Tuning a nanobody against a Chloroflexota GP-PDE protein

The target is a GP-PDE domain-containing protein from Chloroflexota bacteria. The site the nanobody addresses is made mostly of loops, with a few residues from strands and helices, and it mixes charged side chains with aromatic rings, prolines and leucines. All structures and binding outcomes here are computed predictions, and none comes from an assay.

Target sequence: MMNFLDHERTLNIAHRGASSVAPANTLAAFEKAVELGADGIEFDVHLSADGAPVVIHNFTVDETTNGSGRVADMSLAQLEELDAGSYFDPAFAGERIPTLAQVLEAVGSRLLLNIELKHFSPRDNGLERAVIAQIEQYQRGRDNDNRILLSSFNPFSLRRAKKIAPYIPVGLLYALELPLPLRRAWLAPLAPHEARHPKHTMVNASYMDWAQRRGYRVNTWAVNDSDEMRRLIALGVDGIITPVPDVLHSILDM

Starting nanobody sequence: QVQLQESGGGLVEAGGSLRLSCLGSGLLDNFLAVGWFRQAPGKEREFVASIIIGWGITNYADSVKGRFTISRDNAKNTVYLQMSSLKPEDTAVYYCAGLDDDVNYVWGQGTQVTVSS

Folding the sequences together gives this model.
């Protein structure tokens, strides 16, 4: 059984679910990822105004729902009223912003879960504790099997996660386009982490040699192009995060 | 996708001051960072200043350090570039840019700043 730390081949991770064919960060996109042969999903978690972990990419609801405003200023009840599917296609009318609890119950036994913690400030807003509490409730009576990984661009978020639950693996997101000090992961020493999540353009043979020598797993993002997928697989990346898990599935099945 | 709109450009005498504004069609909180670039005639676009959203950390090109200040007003959903001690070589089209969470640049249309001697 593959997990984020122990796997026989490159993991196929659906970016916000199968987001090329279903609305991102919805249960529909996650179910489609299962159907298309993904090993896991990556998705984004925020806190509502009343402290509920909810699954949506942006800090605002405007681009992927029929509502407007900050996720952090809306209660779970308000967020649950929004249509999160029609922006993508009318066939998905009635899709909702999921809670983390709903995602865990719906697909947690079938998919590896890469949960991106969406909090960019160094200040603690309670997100990590709330997410980990939901994970621990879901895993009640289960072994830690490394099927859930937490990721963030914010090394303070990862530091908090490691203090709360050191047994949950974490991944540091970064890219060369970021301003200092984030560009070269200068703050990486602040948080122990098991994985590096570089933008795919950073990954070459030298990078992989460095990561392997340090014991880091490498999960790279976001990869749409099949030739790029083949290049990254040949380099030995641990996972590819893609909105087209069916394309990656075909490549890996060959 | 959040669109970016610059304003505040114009003609100013050397030694003068000008404040550029960058307004988002949606909340700038959706960007990892927002910044300013400029392009003088016959030159490539160059970095001027940036602010990491949520962190407040600013970065400046050496050519503008001490003269320009980038700041954010959350209530107005706006990032500012306060330019002081302007020189003729600051003449350029100034672009606001947002770096989104997929690490792609979103660019404004640009605003002209002309510094007369």

Residues are numbered sequentially along each chain, not by an antibody scheme. Each mutant is built on and compared with the best design so far, called the template.

Is it true that N30Y, in the binder's CDR1 loop, impairs recognition of the target? Yes, predicted recognition is badly impaired. In the template, Asn30 rests against the target's Asn58 and hydrogen bonds to Thr60 and the backbone of Phe59. The mutant cannot be placed reliably on the target, so its contacts are unknown. A bulky ring is probably a poor substitute for a short amide making close polar contacts. Asn30 stays.

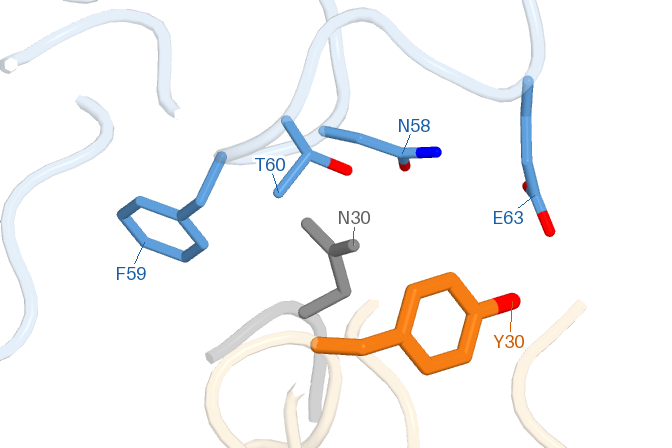
N30Y near the target's Asn58, Phe59, Thr60 and Glu63, with the old side chain in gray, the new one in orange and target residues in blue. Each close-up shows one of several predicted models, with close polar atoms joined by dashes; some don't hold up in repeat predictions, and the text doesn't count them.

What does G54L, in CDR2, do to recognition? It suffers greatly in the prediction. Gly54 only grazes the target's Ser121 and Pro122, and with leucine no dependable binding arrangement emerges. There may be no room for a side chain, or the loop may need a backbone shape that glycine adopts easily. The template keeps its glycine.

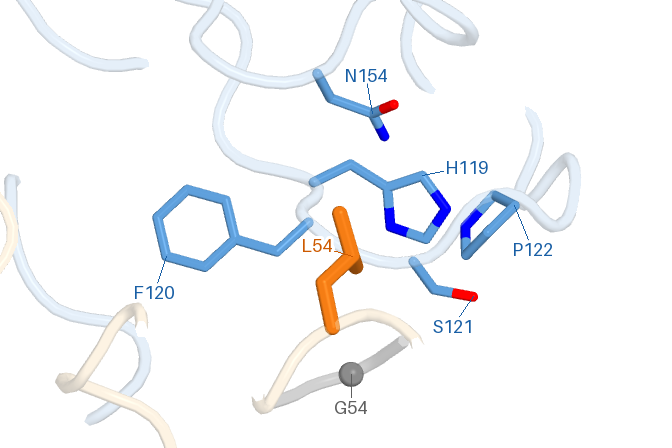
G54L, with the mutant laid onto the template's pose, beside the target's His119 to Pro122 and Asn154.

Does N59L, also in CDR2, leave binding unchanged? No, predicted binding goes down. Asn59 hydrogen bonds to the backbone of the target's Leu180, whereas leucine leans on the flanking Pro179 and Pro181. The binder's Ile57 loses its own contact with Pro181, while its Tyr105 gains a hydrogen bond to the target's Glu177 backbone. The new contacts apparently do not repay the losses, and the mutation is dropped.

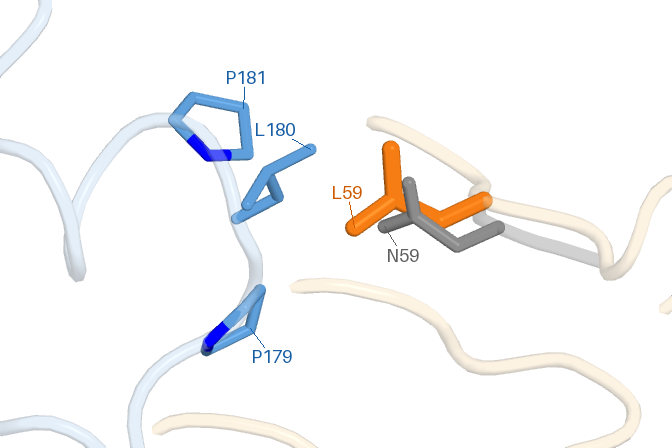
N59L beside the target's Pro179, Leu180 and Pro181.

N30R would weaken recognition: true or false? True, according to the prediction. Arginine forms a salt bridge with the target's Glu63 but gives up asparagine's contacts with Asn58, Phe59 and Thr60. The binder's Gln1 also loses its backbone hydrogen bond to Glu63, though Tyr105 again bonds to the target's Glu177 backbone. Together with the tyrosine result, this suggests that the spot suits a small polar residue, and Asn30 remains.

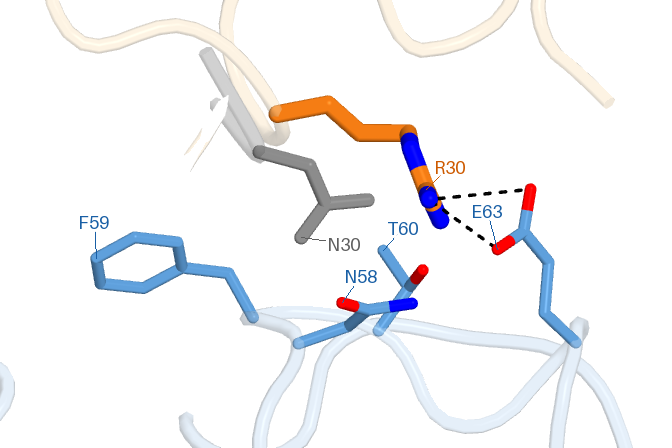
N30R with the target's Asn58, Phe59, Thr60 and Glu63.

How does D102H, in CDR3, affect recognition? Modelled recognition falls sharply. Asp102 makes a salt bridge with the target's Arg16, and the histidine mutant yields no trustworthy complex. Histidine removes the negative charge and adds a ring, and either could be responsible. It is not kept.

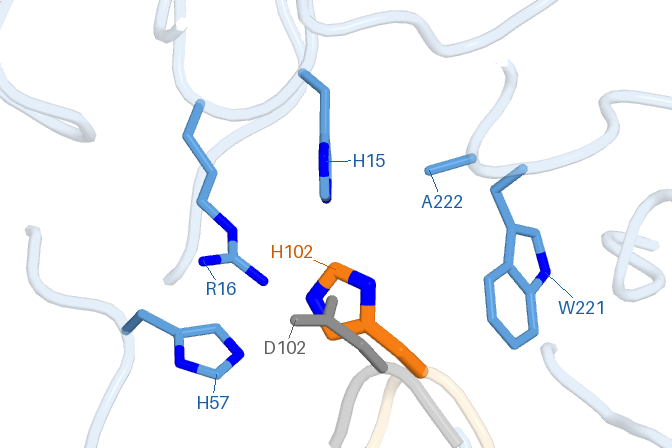
D102H among the target's His15, Arg16, His57 and Trp221.

Is binding the same after Y105R, further along CDR3? No, predicted binding goes up, and this mutant becomes the template. Both tyrosine and arginine only brush the target's Glu177. Elsewhere, the binder's Val2 loses a backbone hydrogen bond to the target's Glu63, and its Asp101 stops packing against the target's His57. These contacts do not explain the gain, although longer-range attraction between arginine and Glu177 is a possibility.

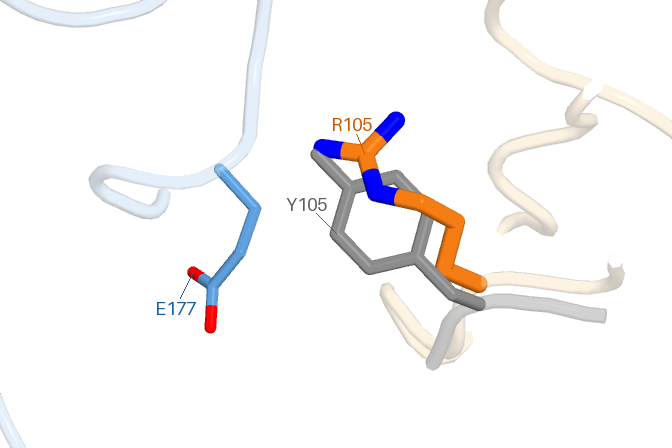
Y105R near the target's Glu177.

Would D102Q impair recognition? It would, in the prediction. Glutamine lies against the target's Trp221 in place of the salt bridge to Arg16. The binder's Asp101 regains its packing with the target's His57, while Gln1 loses its bond to the target's Glu63. A longer, neutral side chain seems unable to replace the charge pair, so the template stands.

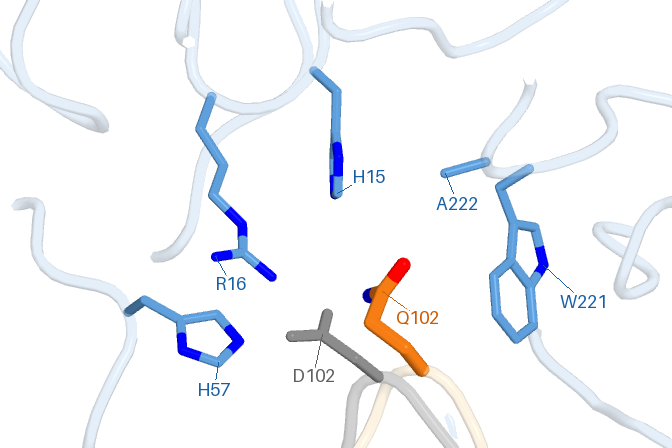
D102Q with the target's His15, Arg16, His57 and Trp221.

What is the effect of D29E, in CDR1? Computed recognition looks essentially the same. Both acids form a salt bridge with the target's Arg70, which suggests that this pairing can absorb an extra methylene group. With nothing clearly gained, Asp29 stays.

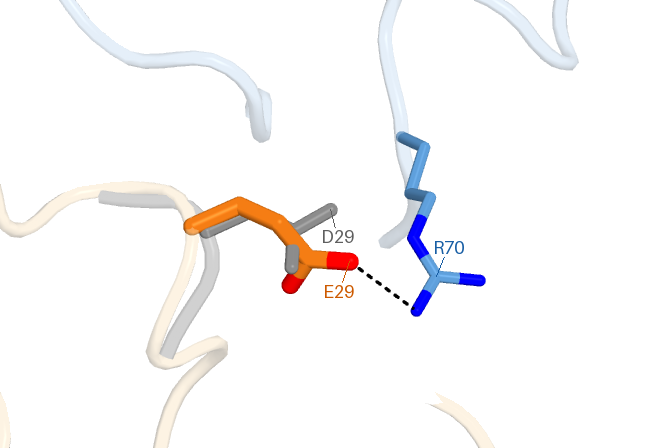
D29E beside the target's Arg70.

Does N59R leave binding where it was? Yes, predicted binding is about unchanged, and the template keeps Asn59. Arginine loses the hydrogen bond to the target's Leu180 and sits near the like-charged Arg183. The binder's Gln1 and Ile52 also lose contacts with the target's Glu63 and Leu182, respectively. The contacts do not explain this tolerance, but it suggests that the missing Leu180 bond was not the whole reason N59L did worse.

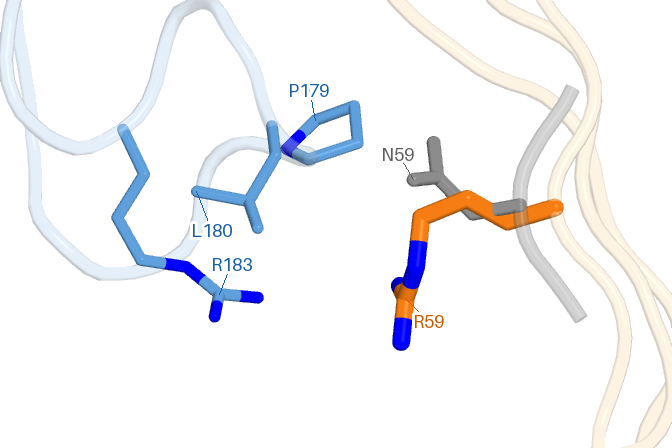
N59R near the target's Pro179, Leu180 and Arg183.

Is it fair to say that D102V harms recognition? Yes, the predicted harm is large. Valine cannot form the salt bridge to the target's Arg16, and the mutant's position on the target is uncertain. A branched, nonpolar side chain probably fits poorly beside that charge. The mutation is set aside.

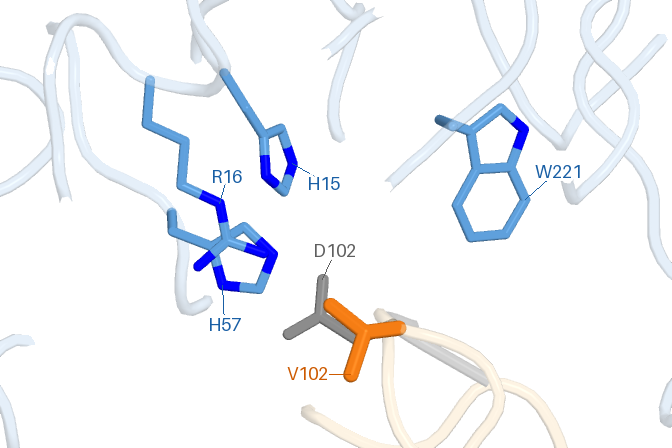
D102V among the target's His15, Arg16, His57 and Trp221.

How does recognition respond to D102N? It is predicted to suffer. Asparagine is nearly the same shape as aspartate and still reaches the target's Arg16, but through a hydrogen bond in place of a salt bridge. This close comparison suggests that the charge itself matters. Asp102 is retained.

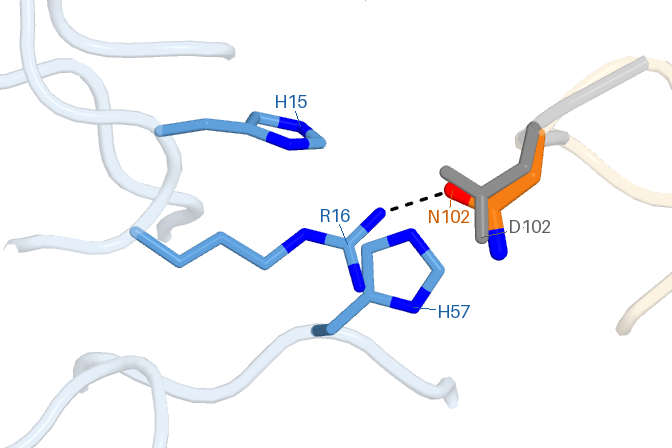
D102N with the target's His15, Arg16 and His57.

Is binding unaffected by W55F, in CDR2? No, computed binding rises, and Phe55 joins Arg105 in the template. Tryptophan hydrogen bonds to the backbone of the target's Phe120 and touches Pro122, Asn154, Pro155, Phe156, Leu182 and Leu187. Phenylalanine gives up that bond and settles against Phe120, Ser121, Pro122, Asn154 and Phe156. The binder's Asp101 also recovers its packing with the target's His57. The smaller ring may simply sit more comfortably, even though it reaches less of the surface.

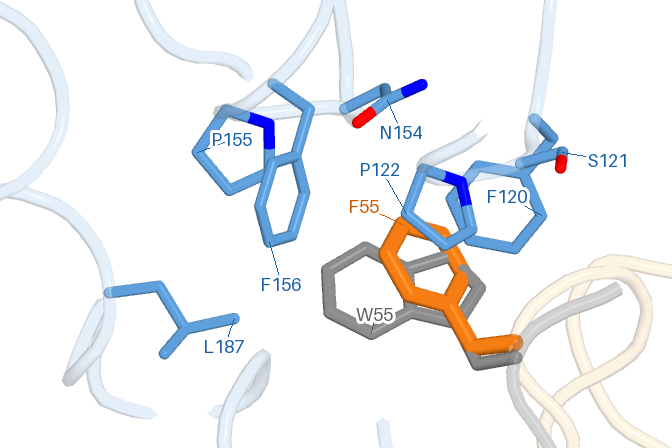
W55F among the target's Phe120 to Pro122, Asn154 to Phe156 and Leu187.

F55L would impair recognition: is that so? Yes, and by a wide margin in the prediction. Leucine keeps contact with the target's Ser121, Pro122 and Phe156 but loses Phe120 and Asn154. The binder's Asn59 also loses its bond to the target's Leu180, while Asp29 picks up contact with the target's Phe59. Since tryptophan and phenylalanine both fare better than an aliphatic residue might suggest is possible here, the patch plausibly favors a flat aromatic face. Phe55 stays.

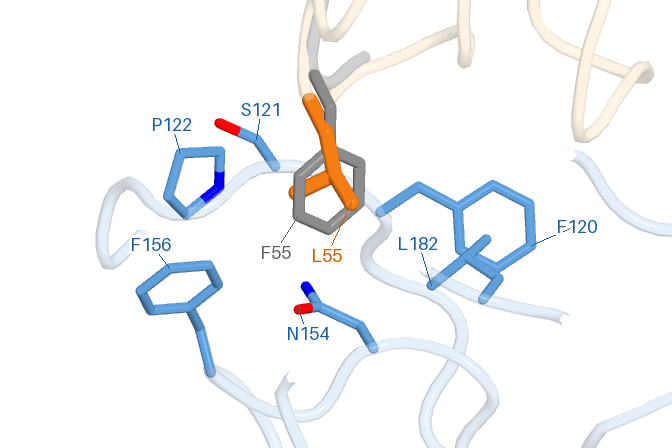
F55L with the target's Phe120 to Pro122, Asn154, Phe156 and Leu182.

What happens to recognition with V103M, in CDR3? It is predicted to improve, and Met103 enters the template. Valine contacts the target's Phe153, Ala175, Glu177 and Trp221, and its backbone hydrogen bonds to Lys199. Methionine loses that bond but keeps the packing and extends it to Leu178 and Lys199. The binder's Asp101 gains contact with Phe153 too. The longer, flexible side chain probably fills this largely nonpolar space more completely.

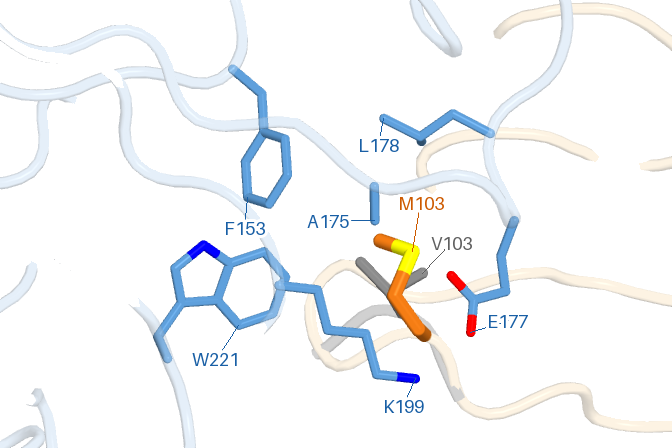
V103M among the target's Phe153, Ala175, Glu177, Leu178, Lys199 and Trp221.

Does I53V, in CDR2, leave binding unchanged? Yes, modelled binding is about the same. Ile53 only skims the target's Phe120, and valine makes no consistent contact, so there seems to be little to lose. The template keeps Ile53.

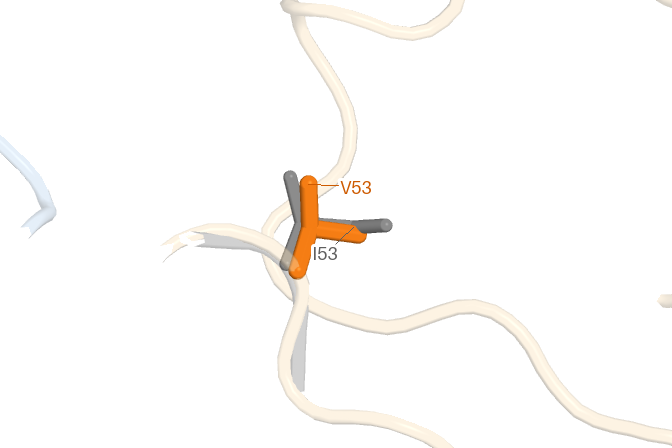
I53V, with no target residue close enough to be drawn.

The best design overall is W55F/V103M/Y105R. It is predicted to bind far better than the starting nanobody, and its interface is modelled with confidence.

Final sequence: QVQLQESGGGLVEAGGSLRLSCLGSGLLDNFLAVGWFRQAPGKEREFVASIIIGFGITNYADSVKGRFTISRDNAKNTVYLQMSSLKPEDTAVYYCAGLDDDMNRVWGQGTQVTVSS

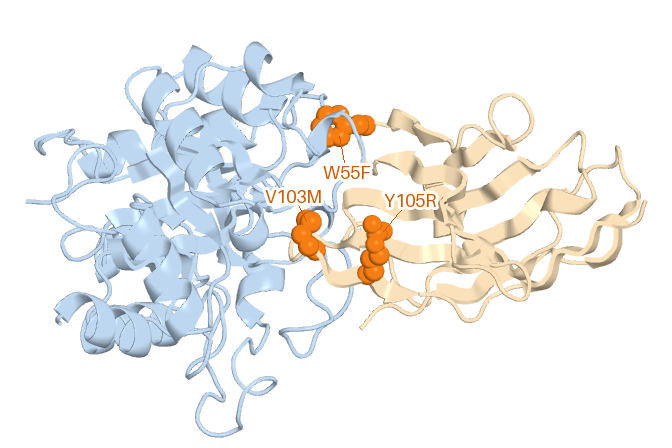
The whole final complex, with the target in pale blue, the binder in pale orange and the W55F/V103M/Y105R side chains as orange spheres.

For this target, the predictions favor well-fitted nonpolar packing alongside specific polar contacts. The binder does best with phenylalanine at 55, against the target's Phe120, Pro122 and Phe156, and methionine at 103, against Phe153, Leu178 and Trp221. The key polar choices are aspartate at 102, paired with the target's Arg16, and asparagine at 30, bonded to its Phe59 and Thr60. Arginine is preferred to tyrosine at 105, and either acid serves at 29. The binder's Leu32, Ile52, Leu99 and Asp101 also line the interface, but their preferences are untested.

The predictions argue against removing the charge at 102, putting a large residue at 30, or placing leucine at 54, 55 or 59. They tolerate valine at 53 and arginine at 59, with no clear benefit from either.